A glutamate near the end of a helix, ringed by the backbone of a nanobody loop, was the most distinctive residue of this site. The target was a four-helix bundle protein from the Parcubacteria group, possibly one domain of a larger chain, and the binder was a 124-residue nanobody, numbered sequentially rather than by an antibody scheme. All structures and outcomes here were predicted computationally, and none was tested by experiment.

Target sequence: MFRFEELDIWRLSVDYGKGCYAIASEFPKHELFALGSQLRRASLSISNNIAEGSVGSSANFKKYINTAIGSVLETVNILNFAYEIGYINLDIKKEKYNQAELLIKKMRSFANSLD

Starting nanobody: QVKLEESGGGLVQAGGSLRLSCAASERSFSGYAMAWFRQAPGAEREFVAVIGWNGEVTYYADSVKGRFTISRDNAKVTVYLQMNNLKREDTAVYFCAVALRGALQDKEEYFDYWGQGTQVTVSS

A model of the two together, with the target as the first chain:
Amino acid sequence: MFRFEELDIWRLSVDYGKGCYAIASEFPKHELFALGSQLRRASLSISNNIAEGSVGSSANFKKYINTAIGSVLETVNILNFAYEIGYINLDIKKEKYNQAELLIKKMRSFANSLD
Amino acid sequence: QVKLEESGGGLVQAGGSLRLSCAASERSFSGYAMAWFRQAPGAEREFVAVIGWNGEVTYYADSVKGRFTISRDNAKVTVYLQMNNLKREDTAVYFCAVALRGALQDKEEYFDYWGQGTQVTVSS
């Protein structure tokens, strides 16, 4: 078992990303290589950065965690845009927003513990 | 011209189950989100459930979560509503609807085509 597989932030980021993938799959078909592609890429980048950063120094890991946080925020922006153009309702947006907030909080707490 | 036709309504005892079906005459409707709404006498039409065109995302009104299940069969261009543990409060005319924008939405204004409705009556 690799180090990253033992981390709560990794499991939470995978679960969050799976939810975003499901939402992206329901966008109108013309979004497959547009908004849908952007949401899928940003979602996977979250856990990818955690896994990649786990092999280095604490300072390097913090850098990768900060990048992962950026990817969470990118998904929040895309989901807000999807809401604005009518692809998802407010409650779906709010649920993902709350999950993103919790995930970022845990990622920041983990990064701080690496001091 | 009827594009959506609901069936499966009827009289059922409280605690019982019913399965509603809604068949679309337009093949293209398999590419759009579909939903169930209901209207009790003297009330405004209210959202029940929606399913995305790909069938991976569903969303339910709080009043029916855990009791109702929306599903779809795109080969038949049909959406279903399995209603379990029915209550008197579930008595209403049930309508299916299609959102041409492919939206996972819960407000009437996002839905472009509507069926004529099927009556569900839950007796005590």

That glutamate was the target's Glu26, and it received backbone hydrogen bonds from the binder's CDR2, from Trp53 through Val57. Farther along CDR2, Tyr59 reached target Asn89, Asp91 and Ile92. In CDR3, Leu104 rested against target Glu26, Ile88 and Ile92 while pairing its backbone with Tyr87 and Asn89, and Gln105 and Asp106 lay along the same target loop. Every substitution was made in the binder and judged against the current lead, initially the starting design.

The first round introduced Tyr59His + Asp106Ala, and predicted affinity was roughly conserved. His59 kept the tyrosine's hydrogen bond to target Asp91 and its contact with Ile92, but lost Asn89. Ala106 removed a negative charge near target Asp91 while giving up most of its own contact with Asn89. Small gains and losses may have cancelled, and the starting design remained the current lead.

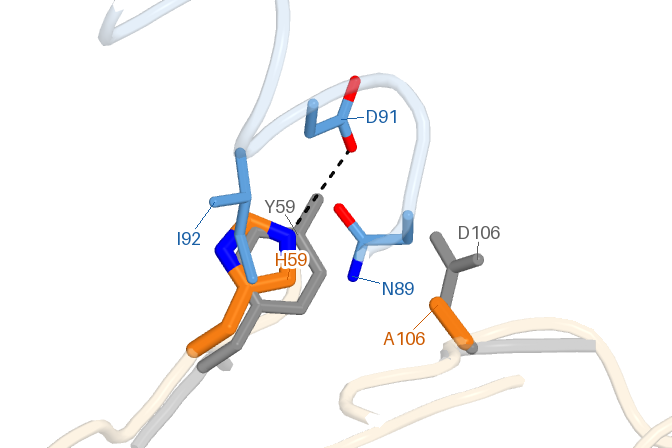
Tyr59His + Asp106Ala beside target Asn89, Asp91 and Ile92, with old side chains in gray, new ones in orange and target residues in blue. These views use one predicted model apiece and draw its polar contacts as dashes; some don't hold up in repeat predictions, and the text doesn't count them.

Relative to the current lead, Gly52Arg + Trp53Ala + Leu104Trp greatly weakened the predicted association. The variant could not be placed reliably, so only the old contacts offered clues. Alanine removed the ring that lay against target Glu26 and Lys29, while arginine and tryptophan both added bulk near Glu26. Any of these could have been responsible.

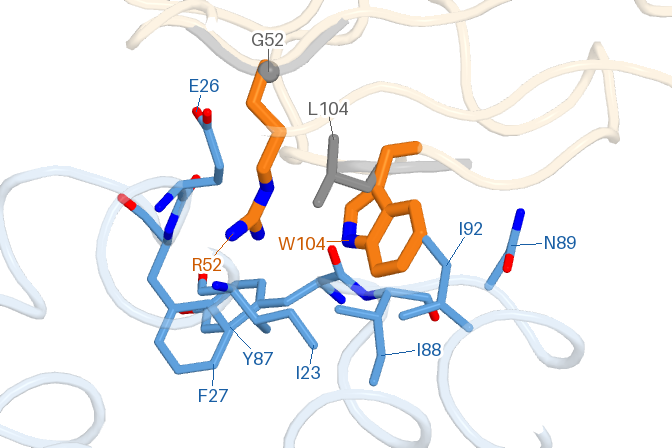
Leu104Trp + Gly52Arg laid onto the earlier design's pose, near target Glu26, Ile88 and Ile92.

For Trp53Arg + Glu56Val + Leu104Asn, the model expected binding to fall steeply. No dependable complex emerged. Valine could not make Glu56's hydrogen bond to target Ser25, and asparagine put a polar amide where leucine had met target Ile88 and Ile92. The effect of the arginine could not be separated from these.

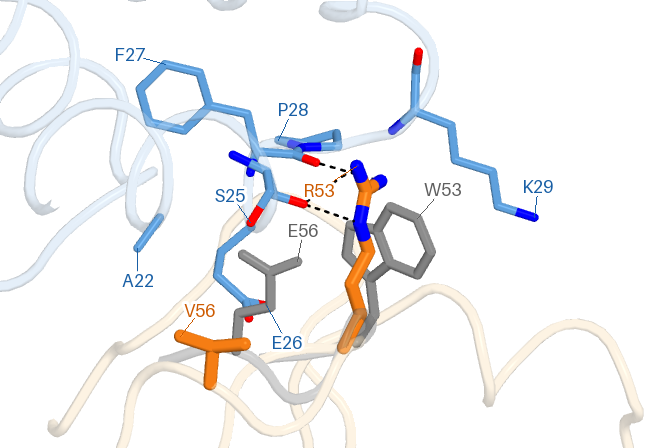
Trp53Arg + Glu56Val near target Ser25, Glu26 and Lys29.

According to the prediction, the Gly52Val + Glu56Leu variant bound worse than the current lead. Its position on the target was uncertain. Gly52 had only grazed target Glu26, at the entrance to the CDR2 turn, where a branched side chain might not have fitted. Leucine also removed the side chain that bonded to target Ser25.

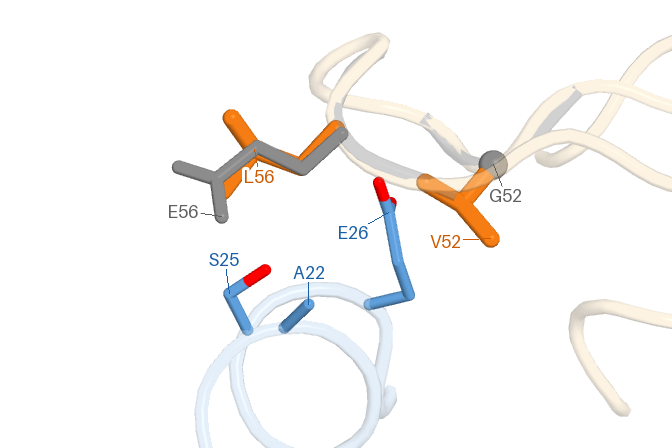
Glu56Leu + Gly52Val laid onto the earlier design's pose, near target Ala22, Ser25 and Glu26.

With Gly52Phe + Gln105Glu, predicted affinity fell sharply. The model settled on no arrangement. Gln105 had hydrogen-bonded to the backbone of target Gly86 and Ile88, and glutamate, though similar in shape, cannot donate to backbone carbonyls. A phenyl ring at 52 was a second possible cause.

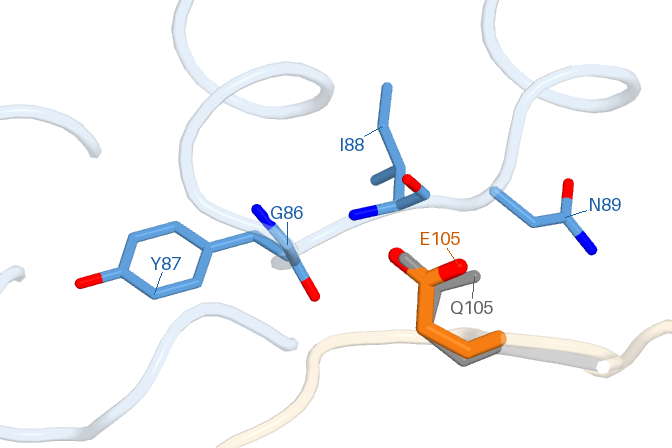
Gln105Glu laid onto the earlier design's pose, beside target Gly86, Ile88 and Asn89.

Set against the current lead, Asn54Tyr + Ala103Val + Gln105Lys came out far worse in the prediction. The docking was unreliable. Lysine can donate hydrogen bonds, but its length and charge may have suited the backbone of target Gly86 and Ile88 poorly. The other substitutions enlarged residues beside target Glu26 and Tyr87.

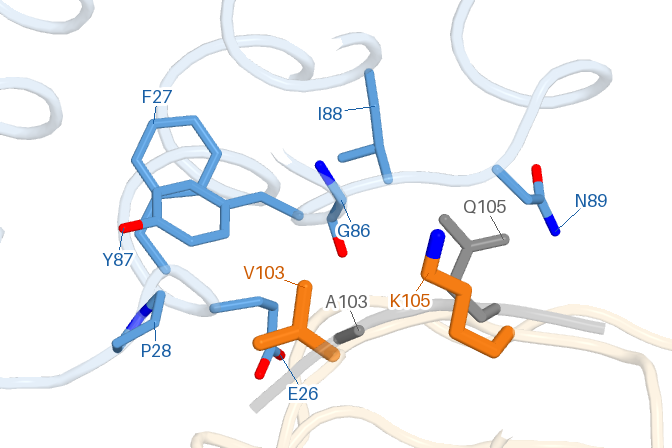
Gln105Lys + Ala103Val near target Gly86, Tyr87, Ile88 and Asn89.

Introduced into the binder, Leu104Phe + Asp106Tyr severely compromised predicted affinity. No trustworthy contacts could be read. Since position 106 had accepted alanine, its acid seemed dispensable, leaving the added bulk as the likelier problem: one ring against target Ile88 and Ile92, and another beside Asn89.

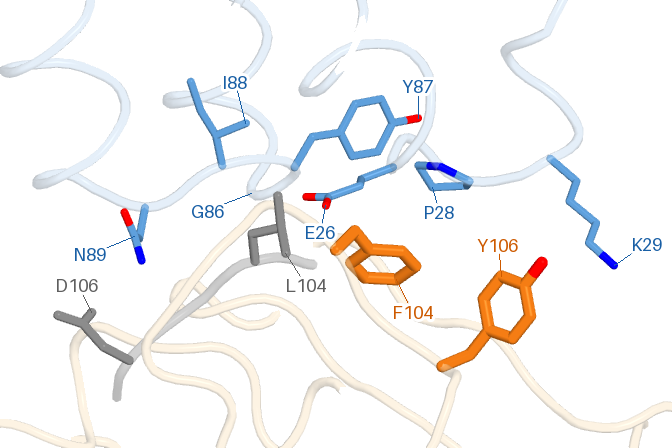
Leu104Phe + Asp106Tyr near target Glu26, Ile88 and Asn89.

Trp53Leu + Gly55Leu + Leu104His left the modelled association far weaker than that of the current lead. The binder found no definite placement. Gly55 had bonded to target Glu26 through its backbone, and glycine permits turn geometries that leucine resists. The variant also shrank the side chain against target Lys29 and brought a polar ring to Ile88 and Ile92.

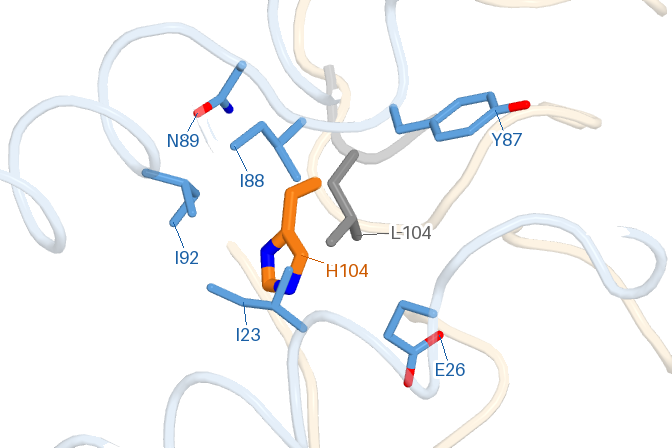
Leu104His among target Glu26, Ile88 and Ile92.

For Gly102Asn + Gln105Asp, the model expected a large drop in binding. The complex was poorly defined. Gly102 had no stable target contact to lose, whereas aspartate at 105 was both shorter than glutamine and unable to donate to the backbone of target Gly86 and Ile88. That made position 105 the more plausible cause.

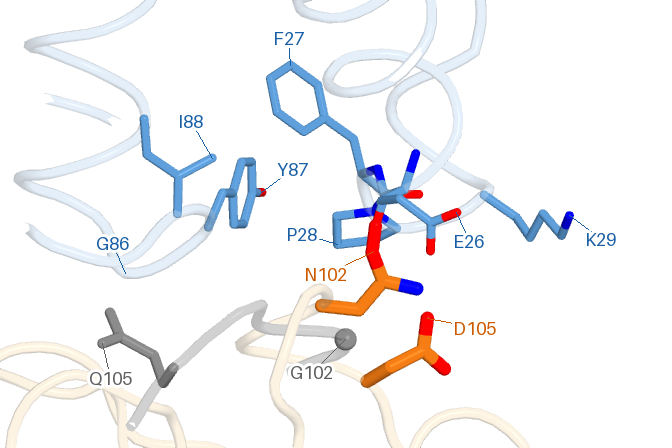
Gly102Asn + Gln105Asp near target Pro28, Gly86, Tyr87 and Ile88.

The Gly52Glu + Glu56His + Val57Ile variant was predicted to bind much worse than the current lead. Again the pose was unresolved. Glutamate at 52 would have brought a negative charge close to target Glu26, and isoleucine enlarged a side chain already touching Ala22 and Glu26. Together with the histidine, they may have distorted the turn.

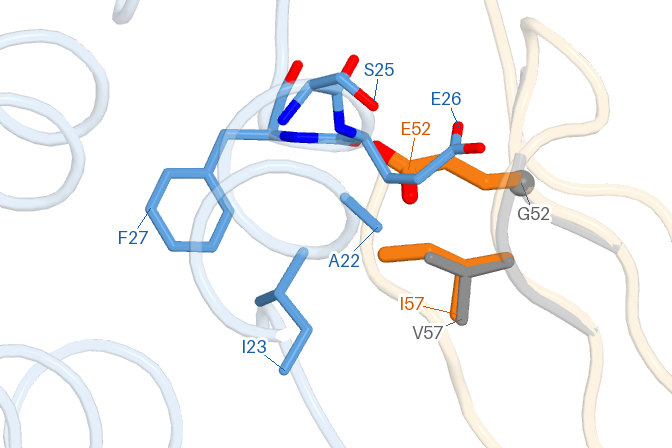
Val57Ile + Gly52Glu laid onto the earlier design's pose, near target Ala22, Ile23 and Glu26.

For Gly55Ser + Leu104Phe, computed affinity fell far below that of the current lead. No convincing pose remained. Phenylalanine at 104 had now appeared in two unfavorable combinations, suggesting that the space by target Ile88 and Ile92 did not suit a ring, although serine might also have strained the turn around Glu26.

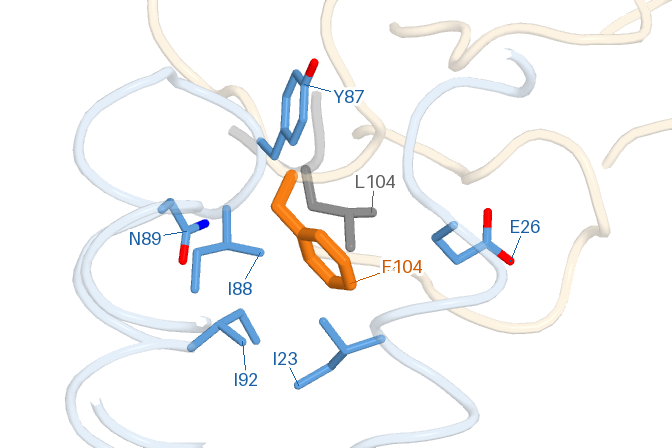
Leu104Phe beside target Ile23, Glu26, Ile88 and Ile92.

The comparison of Asn54Ser + Arg101Gly + Leu104Pro with the current lead returned a far worse prediction. The interface could not be modelled with confidence. Proline lacks a backbone NH, so it could not fully reproduce Leu104's pairing with target Tyr87 and Asn89. Arg101 had merely brushed target Pro28 and Tyr87, and Asn54 had bonded through its backbone, making those changes less obvious suspects.

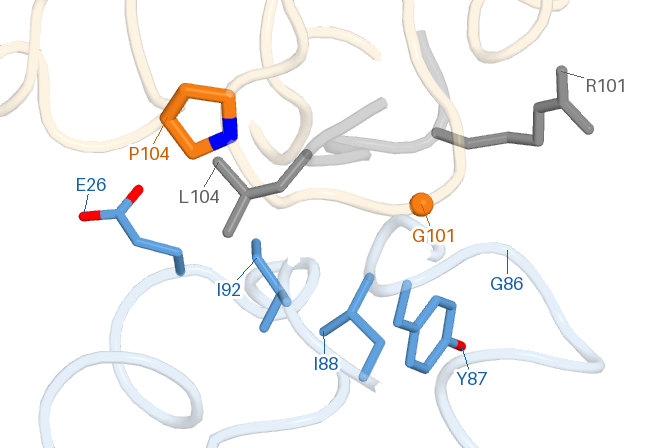
Leu104Pro + Arg101Gly near target Glu26, Tyr87, Ile88 and Ile92.

Introduced together, Gly31Asp + Trp53Arg + Gly102Asn greatly improved predicted affinity, and this variant became the current lead. Asp31 gave CDR1 a salt bridge to target Lys29 where glycine had made no lasting contact. Arg53 retained the hydrogen bonds to target Glu26 and the Phe27 backbone and still lay against Lys29, while Asn102 lightly touched Pro28, Gly86 and Tyr87.

Nearby, the binder's Asn54 gained a hydrogen bond to the target Ser25 backbone and Ala103 paired its backbone with Tyr87, while Glu56 traded its Ser25 bond for contact with Ala22. The salt bridge was an attractive explanation, but no variant isolated it. Trp53Arg and Gly102Asn had both appeared in unfavorable rounds, which now pointed toward their earlier partners.

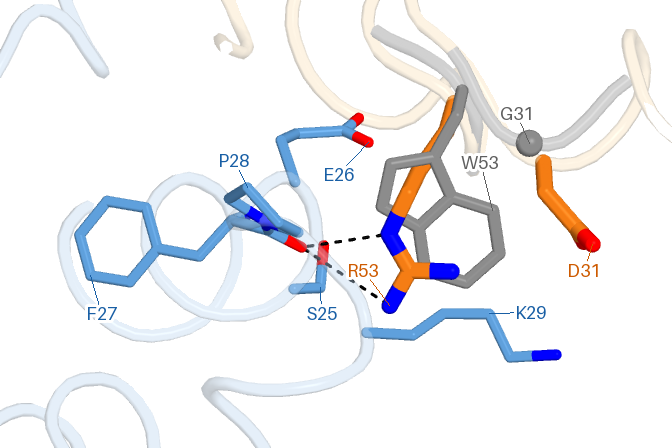
Trp53Arg + Gly31Asp beside target Glu26, Phe27 and Lys29.

Relative to the new current lead, Gly52Ser + Tyr59Ile greatly weakened the predicted association. The pose became uncertain. Isoleucine could not supply the hydrogen bond to target Asp91 that both tyrosine and histidine had made. Even a small side chain at 52 may also have crowded the turn beside target Glu26.

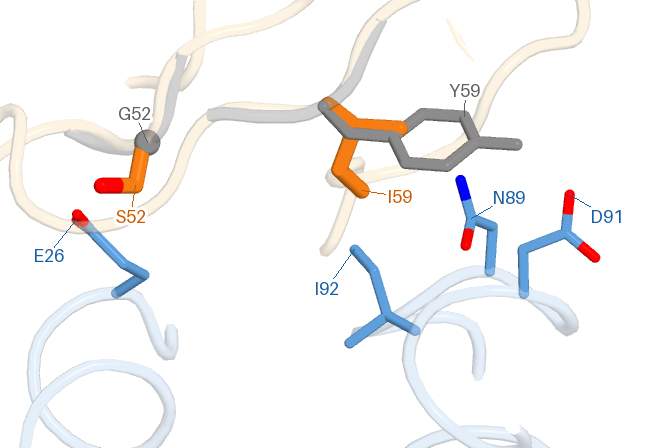
Tyr59Ile + Gly52Ser laid onto the earlier design's pose, near target Glu26, Asn89, Asp91 and Ile92.

For Asn54Arg + Glu56Leu, the model expected binding to rise, and both were carried into the current lead. Arg54 lay against target Ser25 in place of asparagine's hydrogen bond, and Leu56 took over the contact with Ala22. Both kept their backbone bonds to target Glu26. Leucine plausibly suited the alanine's methyl group better, and the added positive charge may have helped near Glu26. Glu56Leu's earlier poor showing thus probably reflected Gly52Val, although the background had changed.

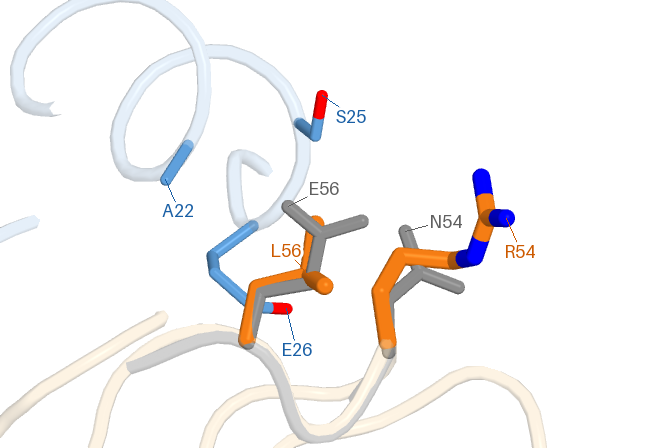
Glu56Leu + Asn54Arg beside target Ala22, Ser25 and Glu26.

According to the prediction, Tyr59Glu + Ala103Met bound far worse than the current lead. Glu59 lost the tyrosine's hydrogen bond and its contacts with target Asn89, Asp91 and Ile92, and instead placed a negative charge near Asp91 and Glu95. Met103 leaned on target Gly86 and Tyr87 but lost the backbone pairing with Tyr87. Repulsion at 59 was a likely contributor, and a new bond from the binder's Asp106 to target Asn89 did not compensate.

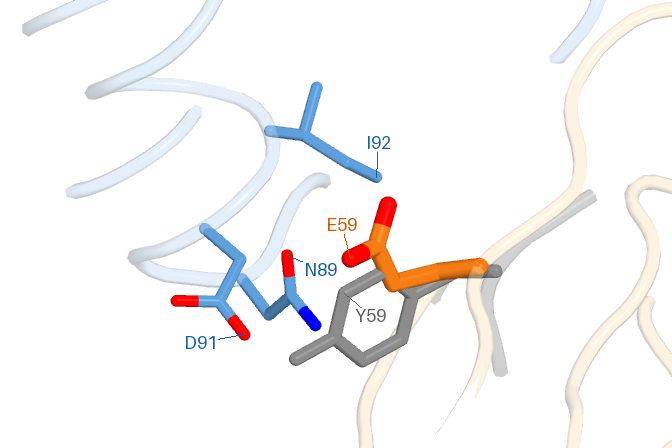
Tyr59Glu beside target Asn89, Asp91 and Ile92.

With Arg53Ile + Arg54Ser + Leu104Val, predicted affinity dropped steeply. Ile53 lost the arginine's hydrogen bonds to the backbone of target Ser25 and Phe27, along with its Lys29 contact. Ser54 gained a bond to target Glu26 but no longer rested on Ser25. Val104 kept the backbone pairing yet fell short of target Ile88. The backbone framework survived, suggesting that the lost side-chain contacts mattered.

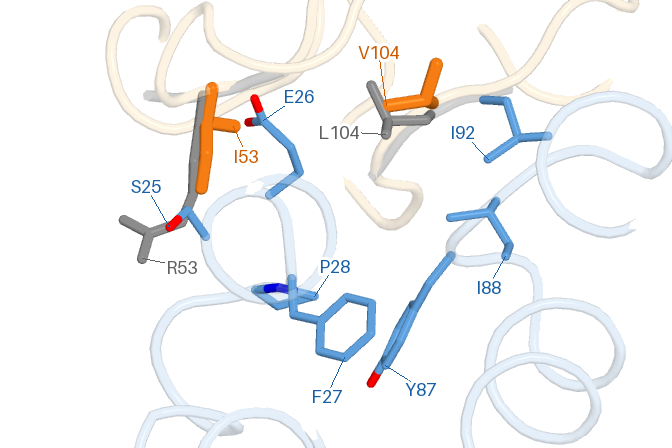
Leu104Val + Arg53Ile near target Ser25, Glu26, Phe27, Ile88 and Ile92.

Measured against the current lead only by prediction, Gly55Ser + Leu104Tyr + Asp106Asn came out far worse. No reliable geometry was obtained. Asparagine was a mild change beside target Asn89, so suspicion fell on another ring against Ile88 and Ile92 and another loss of glycine in the turn around Glu26.

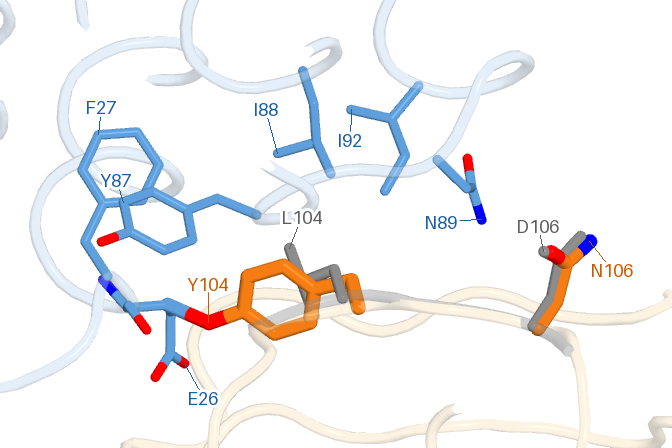
Leu104Tyr + Asp106Asn near target Glu26, Ile88, Asn89 and Ile92.

Introduced into the current lead, Leu100Arg + Asn102Tyr improved predicted affinity, and both were kept. Tyr102 settled against target Gly86, which asparagine had only skimmed; a glycine leaves backbone exposed for a flat ring to cover. Neither leucine nor arginine at 100 made a persistent target contact, so the contacts did not explain any contribution from that position.

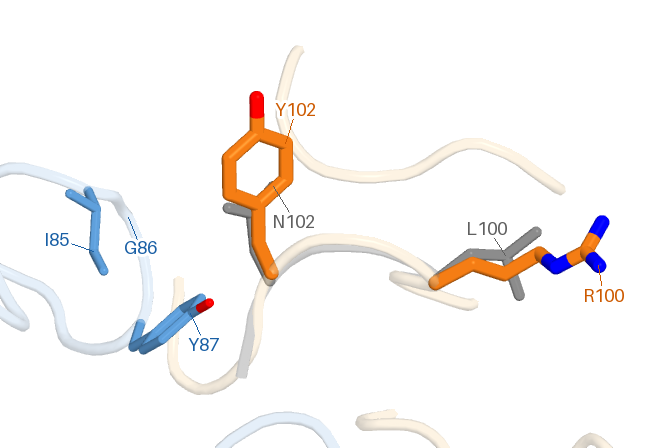
Asn102Tyr + Leu100Arg near target Ile85, Gly86 and Tyr87.

That variant was the best design overall, with a confidently modelled interface and predicted binding far better than the start. It carried Gly31Asp + Trp53Arg + Asn54Arg + Glu56Leu + Leu100Arg + Gly102Tyr.

Final nanobody: QVKLEESGGGLVQAGGSLRLSCAASERSFSDYAMAWFRQAPGAEREFVAVIGRRGLVTYYADSVKGRFTISRDNAKVTVYLQMNNLKREDTAVYFCAVARRYALQDKEEYFDYWGQGTQVTVSS

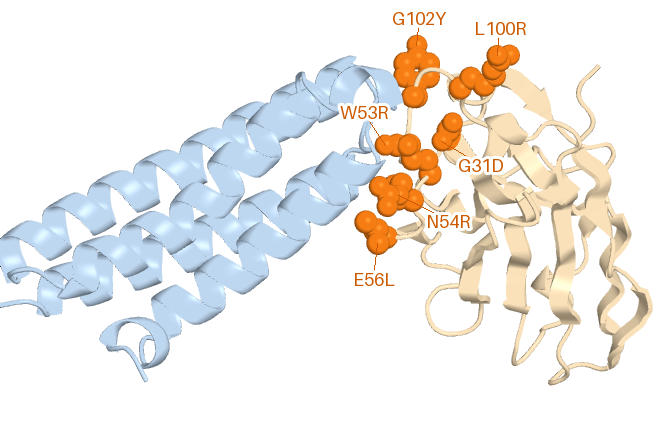
The whole final complex, with the target in pale blue, the binder in pale orange and side chains that differ from the start as orange spheres.

The predictions favored a binder that wrapped target Glu26 in the backbone of CDR2 residues 53 to 57, with glycine kept at 52 and 55. They also favored Leu104, paired with the target's Tyr87 and Asn89 backbone and reaching both Ile88 and Ile92, and Gln105, bonded to the backbone of Gly86 and Ile88. Every variant altering 52, 55, 104 or 105 scored worse in the model, though always in combination with other substitutions. Position 59 appeared to need a ring able to hydrogen-bond to target Asp91, preferably the retained tyrosine, although histidine was tolerated.

Predicted gains came around that core, in groups: an acid at 31 facing target Lys29, arginines at 53 and 54 along Ser25 to Lys29, leucine at 56 against Ala22, and tyrosine at 102 over Gly86, accompanied by arginine at 100. The predictions argued against aromatic, polar or shorter residues at 104, charged replacements at 105, side chains at the CDR2 glycines, and an acid at 59 facing target Asp91 and Glu95.